The target is an inositol-tetrakisphosphate 1-kinase N-terminal domain-containing protein from Bacillota.

Here is its sequence, possibly a single domain: MKLIPLRQAQMKWLNSTKQKKFVSIKLLTFKKDRSVQIRKTQEGYVLFEQGYLDQMILLDEKNAKKQLKDAFLREFPRSTRLYIQEGGV

And here is our starting minibinder: QSPADRREAARVVHVLRVAHGIARLDGEEEIRARFLRLARRFSRRFGPDFARELARQVRRVDRDIEAAQ

This is the structural model for those sequences.
């Protein structure tokens, strides 16, 4: 699991669903107590959020960017680096 | 229960069903644990009809996975 700067993590997060080969992306705090994850499924993209909110939602295509941005900013307000897992893990 | 509550409950059943499928197919204990936690929370909020419908959808997913194997 690689630790990357917050700005790089945000760019990968917000652009994740635009990639045709996308499978999944998960971001975690250094303590791993807060996280966000997107998984591609046959039903669409599922957003998993754990931390200040504990939720699972199917991304709305019209609002996906906002949904992703809101989850990221909510869970990582004071983070400077995040762990990243891409692909099947 | 209001019509708005019923619509929200249906959306939650749908996403929990999808999460259950992910946990079953990928074998991820974290997603399974999160599914169980949220299923319990929303069953308390929406009541026994919600819990019954979620159980039915979970059984349907299990049958579909087993039939495909």
């Amino acid at each position: 699991m690689k630790l990357i700067p917050l700005r790089q993590a945000q760019m990968k997060w917000l652009n994740s669903t635009k990639q045709k080969k996308f499978v999944s992306i998960k971001l975690l705090t250094f303590k791993k107590d807060r996280s966000v994850q997107i998984r591609k499924t046959q039903e669409g993209y599922v957003l998993f959020e754990q931390g200040y909110l504990d939720q699972m939602i199917l991304l709305d295509e019209k609002n996906a960017k906002k949904q992703l941005k809101d989850a990221f900013l909510r869970e990582f307000p004071r983070s400077t680096r995040l762990y990243i897992q891409e692909g099947g893990v | 229960q209001s019509p708005a509550d019923r619509r929200e409950a249906a959306r939650v059943v749908h996403v929990l069903r999808v999460a259950h499928g992910i946990a079953r197919l990928d074998g991820e204990e974290e997603i399974r644990a999160r599914f169980l936690r949220l299923a319990r929370r929303f069953s308390r909020r929406f009541g026994p009809d919600f819990a019954r419908e979620l159980a039915r959808q979970v059984r349907r997913v299990d049958r579909d996975i087993e039939a495909a194997q």

All the structures and binding effects that follow are computed, not measured.

We begin with p.Arg41Tyr, in the binder's second helix, where the arginine hydrogen-bonds to the backbone of target Asp54. The change is predicted to hurt binding, so the starting design remains the current lead. The variant has no dependable pose, but tyrosine probably cannot reproduce that bond.

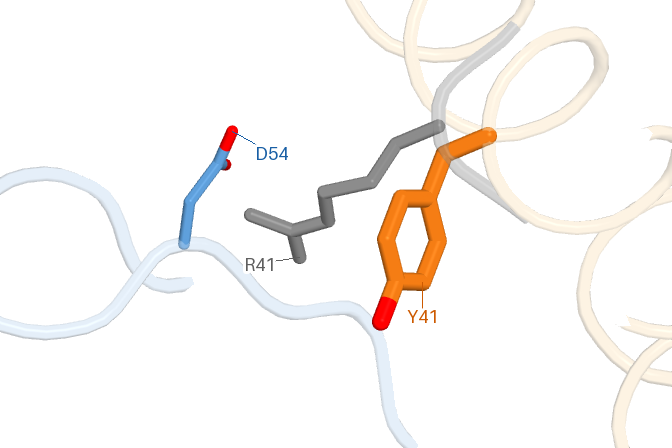
Here is p.Arg41Tyr beside target Asp54, with the old side chain gray, the new one orange and the target's residues blue. Each close-up shows one of several predicted models, with close polar atoms joined by dashes; the text goes by what most predictions agree on, which may be fewer bonds.

Round two is p.Ile31Leu, on the same helix, where isoleucine rests against target Phe48. Relative to the current lead, it makes the predicted interaction weaker. The new contacts are uncertain. Since both residues are equally large and hydrophobic, shape is the likely issue.

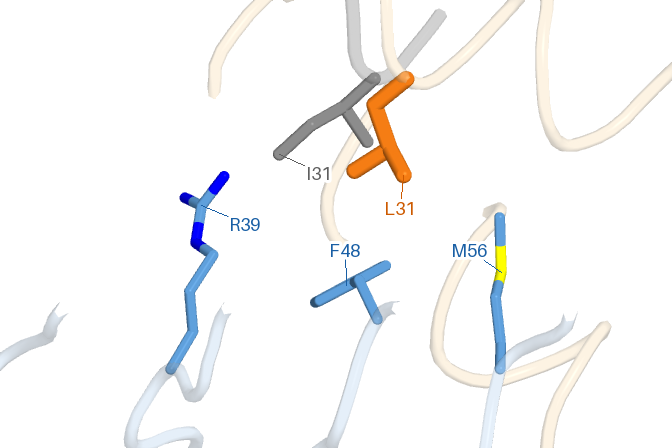
We see p.Ile31Leu with target Arg39, Phe48 and Met56.

Now to the binder's loop and p.Glu28Leu. This glutamate forms a salt bridge with target Arg39. Our annotation for the binder: it is expected to bind far worse. No convincing complex emerges, plausibly because leucine offers the arginine no opposite charge.

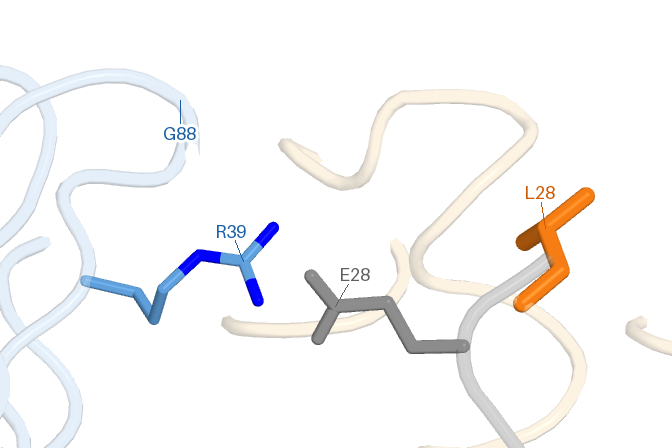
The p.Glu28Leu variant is laid onto the earlier pose, with target Arg39 and Gly88.

Target Arg39 also pairs with binder Asp26, in the first helix, and round four tries p.Asp26Glu. This variant is expected to bind on par with the current lead, which stays. The salt bridge survives, suggesting that either acid serves here, although binder His14 loses its hydrogen bond to target Glu43.

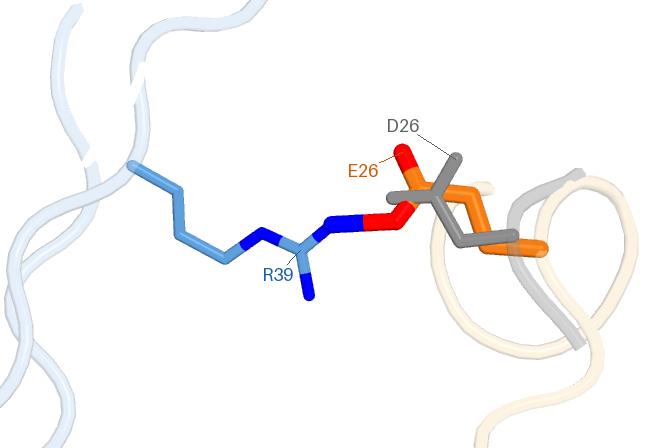
This is p.Asp26Glu next to target Arg39.

Round five brings p.Val18Asp, at a first-helix valine lying against target Thr41 and Glu43. Introducing it sharply lowers predicted affinity. We cannot place this variant reliably, but it probably trades nonpolar packing for repulsion from that glutamate.

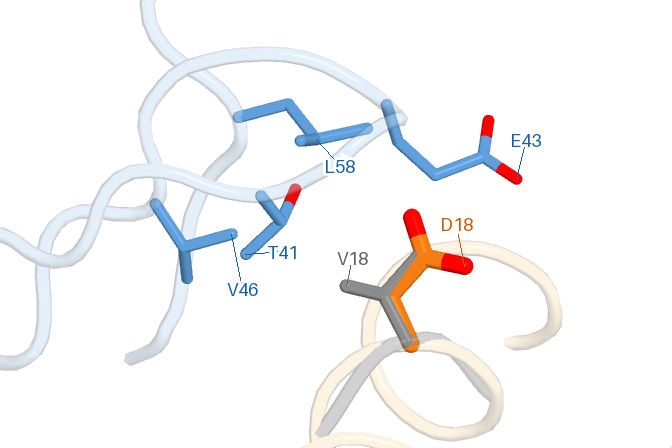
The p.Val18Asp variant is overlaid on the earlier pose, with target Thr41, Glu43, Val46 and Leu58.

Take that same valine, with the same neighbours, and try p.Val18Ile. The change is predicted to help binding, and it becomes the current lead. Isoleucine keeps the old contacts and also reaches target Leu58, so its extra carbon seems to fill available space. Elsewhere, binder Arg34 gains a hydrogen bond to target Ser35.

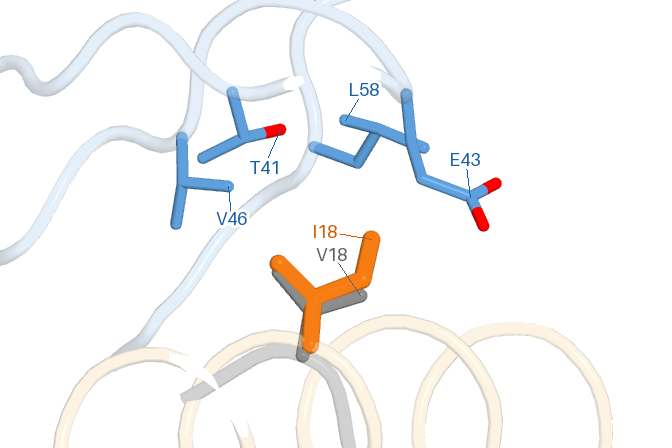
We see p.Val18Ile among target Thr41, Glu43, Val46 and Leu58.

Round seven, p.Ile18Glu, replaces the isoleucine now touching target Thr41, Glu43 and Leu58. Relative to the current lead, the modelled interaction is much weaker. The pose is unresolved, and again an acid beside target Glu43 is a likely problem.

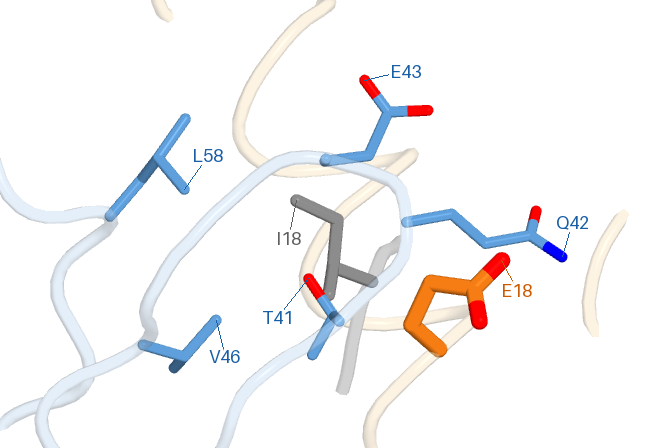
Here p.Ile18Glu appears with target Thr41, Gln42, Glu43, Val46 and Leu58.

What about a neutral polar residue against those same neighbours, p.Ile18Asn? The annotation here is that the binder is predicted to bind far worse. Its placement is unclear, but charge cannot be the whole story at this position. Burying an amide may cost more in lost water contacts than it returns.

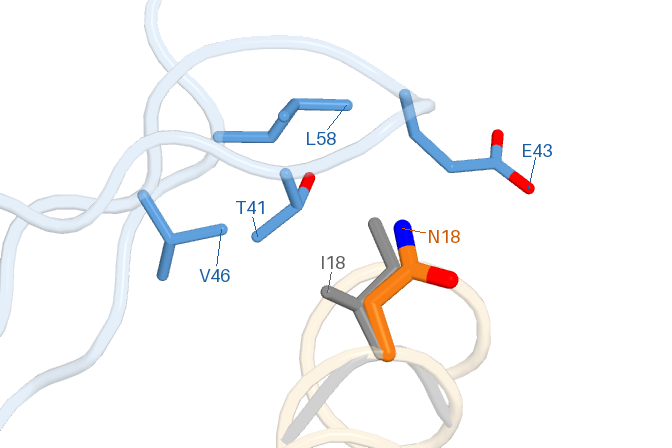
The p.Ile18Asn variant is superimposed on the earlier pose, with target Thr41, Glu43, Val46 and Leu58.

Round nine offers that patch a flexible hydrophobic residue, p.Ile18Met. This variant is predicted to bind much more weakly than the current lead. Without trustworthy contacts, we can only infer that being hydrophobic is insufficient, and that the compact, beta-branched shape of valine and isoleucine matters.

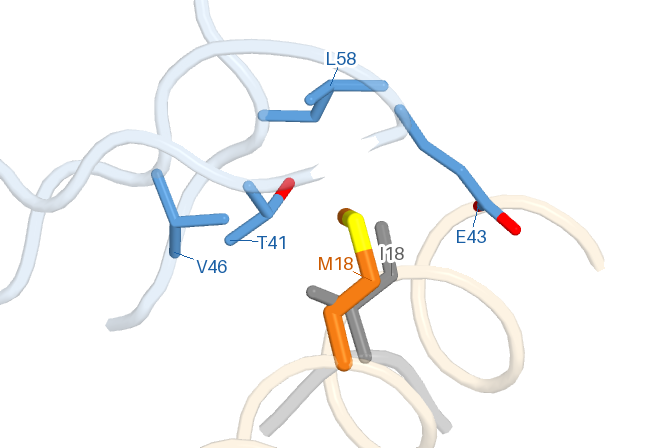
This is p.Ile18Met with target Thr41, Glu43, Val46 and Leu58.

One helical turn back is p.Val15Met, where valine nestles against Met56, Ile57 and Leu58 on a target strand. Introducing methionine greatly lowers computed affinity. No clear binding arrangement results, perhaps because a longer side chain holds the helix away from the strand.

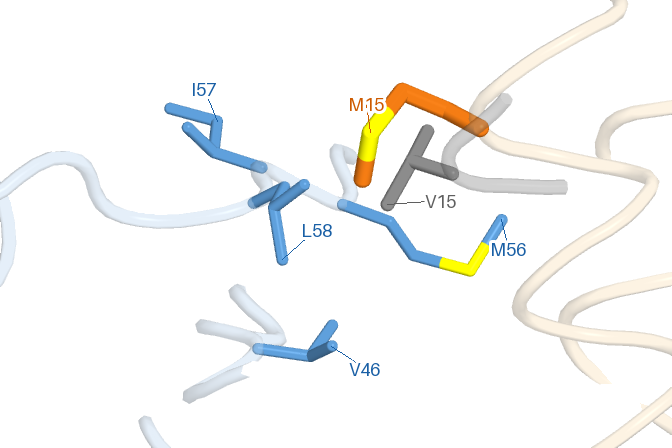
We see p.Val15Met with target Val46, Met56, Ile57 and Leu58.

Next door, p.Leu16Val shortens a leucine that contacts target Met56 in the current lead. The change is predicted to hurt binding badly. The geometry is uncertain, though valine may fall short of the methionine, and it is also less comfortable in a helix.

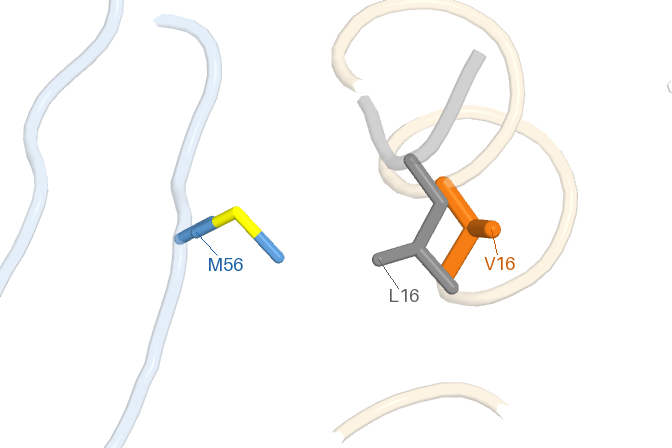
Here is p.Leu16Val beside target Met56.

Round twelve, p.Leu16Tyr, puts a larger residue at that same contact. Relative to the current lead, it makes the predicted interaction far weaker. Again we lack a reliable pose. With smaller and larger replacements both losing, leucine's particular fit seems important, whether against the target or within the binder.

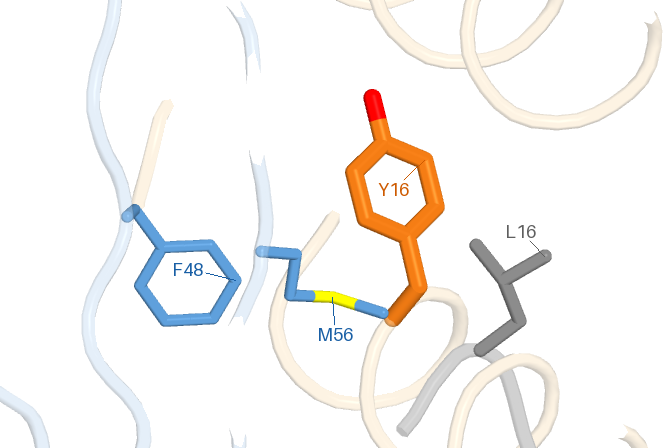
This is p.Leu16Tyr with target Phe48 and Met56.

Back in the loop, p.Glu28Asp shortens the acid that pairs with target Arg39. We annotate this binder as expected to bind better, and carry the mutation forward. Aspartate makes the same salt bridge, so the contacts alone don't explain the gain. A shorter side chain may lose less freedom on binding, or suit the loop better.

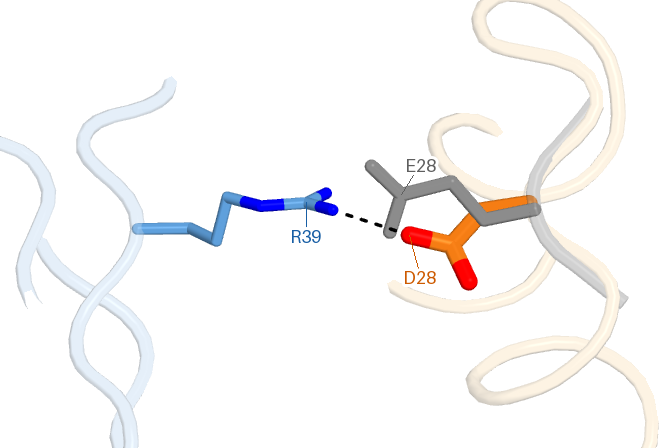
We see p.Glu28Asp next to target Arg39.

Round fourteen is p.His14Arg, in the first helix, where histidine now only grazes target Glu43 and Leu58. This variant is predicted to bind more strongly than the current lead, and takes its place. Arginine forms a salt bridge with that glutamate and lies against the leucine, so its charge and reach probably both contribute. Meanwhile, binder Ala19 gains contact with target Phe48, and binder Arg41 loses its packing against target Asp54.

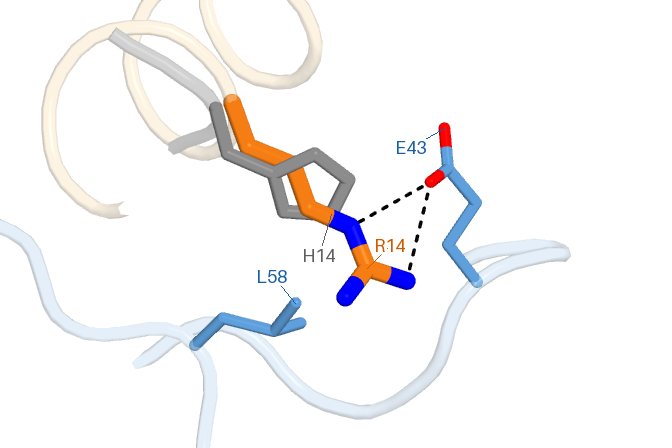
Here p.His14Arg appears with target Glu43 and Leu58.

With p.Ile18Tyr, we put an aromatic ring where isoleucine meets target Thr41, Glu43 and Leu58. Introducing it lowers predicted affinity steeply. The variant finds no well-defined position, and the ring is probably too bulky for a site that favors compact side chains.

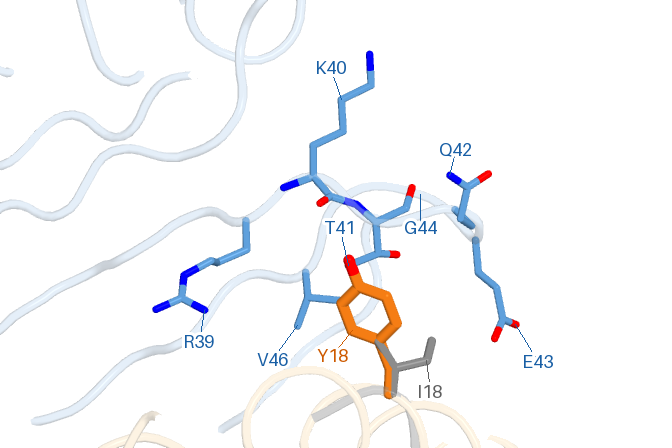
The p.Ile18Tyr variant is laid onto the earlier pose, with target Arg39 through Gly44 and Val46.

Round sixteen, p.Asp26Pro, revisits the first-helix partner of target Arg39. The change is predicted to hurt binding. Proline makes no lasting contact with the target, and binder Ala19 loses touch with target Phe48. The missing salt bridge is the likely cause, and proline may also distort the helix.

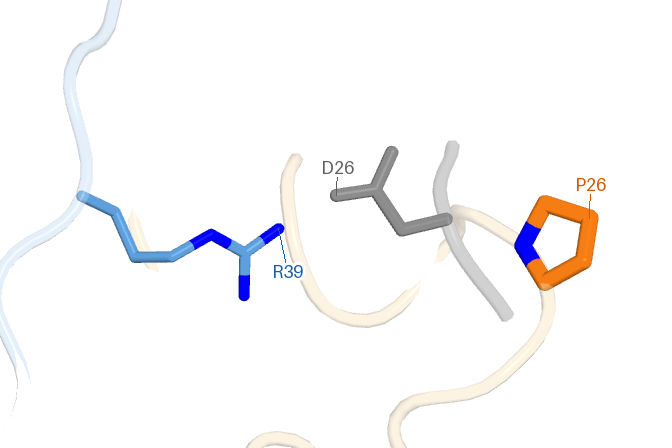
This is p.Asp26Pro beside target Arg39.

On the second helix we try p.Arg34Gln. The arginine hydrogen-bonds to target Ser35 and Gln50 and leans on Phe48 and Gln50, but also sits near the positive charge of target Lys26. Our annotation is better predicted binding, making this the current lead. Glutamine hydrogen-bonds to the target backbone at Glu49 and Gln55, bonds also to Gln50 and Asp54, and fits against Gln50 and Met56. Binder Arg37 adds a hydrogen bond to target Gln50. The gain plausibly combines this network with relief of charge repulsion.

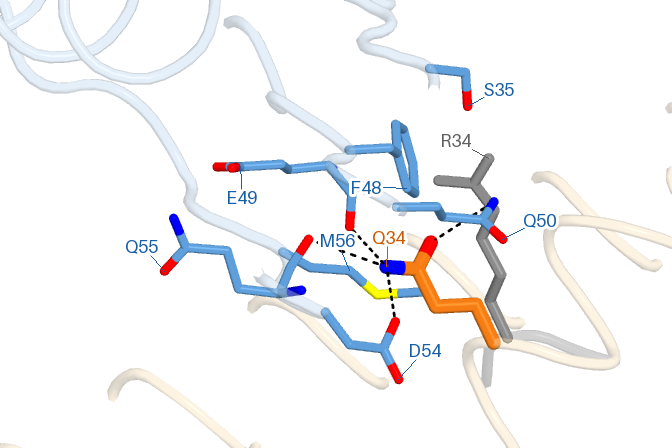
We see p.Arg34Gln among target Ser35, Phe48, Glu49, Gln50, Asp54, Gln55 and Met56.

Round eighteen, p.Val15Lys, returns to the valine seated on target Met56, Ile57 and Leu58. The annotation reads: expected to bind far worse, so valine stays. Lysine hydrogen-bonds to the backbone of target Met56 but gives up valine's packing. Binder Leu16 gains contact with that methionine, while binder Ile18 loses target Leu58. As with p.Val15Met, a long side chain seems to disrupt a close fit.

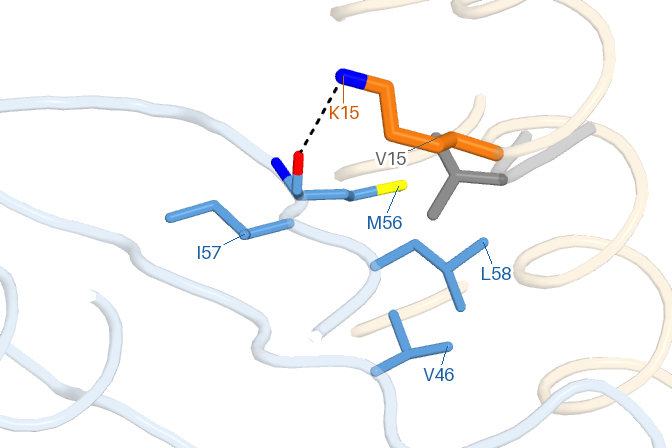
Here is p.Val15Lys with target Val46, Met56, Ile57 and Leu58.

The best design of the series is therefore p.His14Arg/p.Val18Ile/p.Glu28Asp/p.Arg34Gln. It is predicted to bind far better than the start, with a confidently modelled interface.

Its sequence is: QSPADRREAARVVRVLRIAHGIARLDGDEEIRAQFLRLARRFSRRFGPDFARELARQVRRVDRDIEAAQ

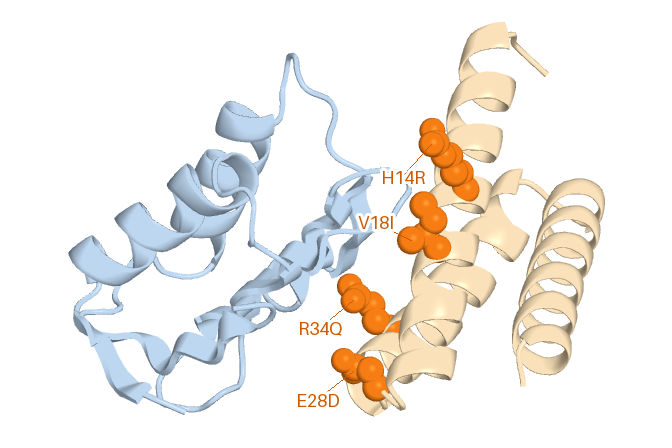
The whole final complex shows the target in pale blue and the binder in pale orange, with side chains that differ from the start as orange spheres.

So what does this target want? At the centre, the predictions favor closely fitted hydrophobic side chains over target Phe48 and the strand from Met56 to Leu58. The binder supplies Val15, Ile18, Ala19, Ile22, Ile31 and Leu38, and leucine is also preferred at neighbouring position 16.

Around that centre, they favor complementary charges. Binder Arg14 and Arg17 face target Glu43, and binder acids at 26 and 28 face target Arg39, with aspartate preferred at 28. Binder Glu30 pairs with target Lys26, and binder Arg37 with target Asp54. Binder Gln34 and Arg41 add hydrogen bonds to the target's backbone.

And they advise against long side chains at binder position 15, anything polar, long or bulky at 18, leucine at 31 and tyrosine at 41. Avoid, too, removing either acid from target Arg39, or placing a positive charge beside target Lys26.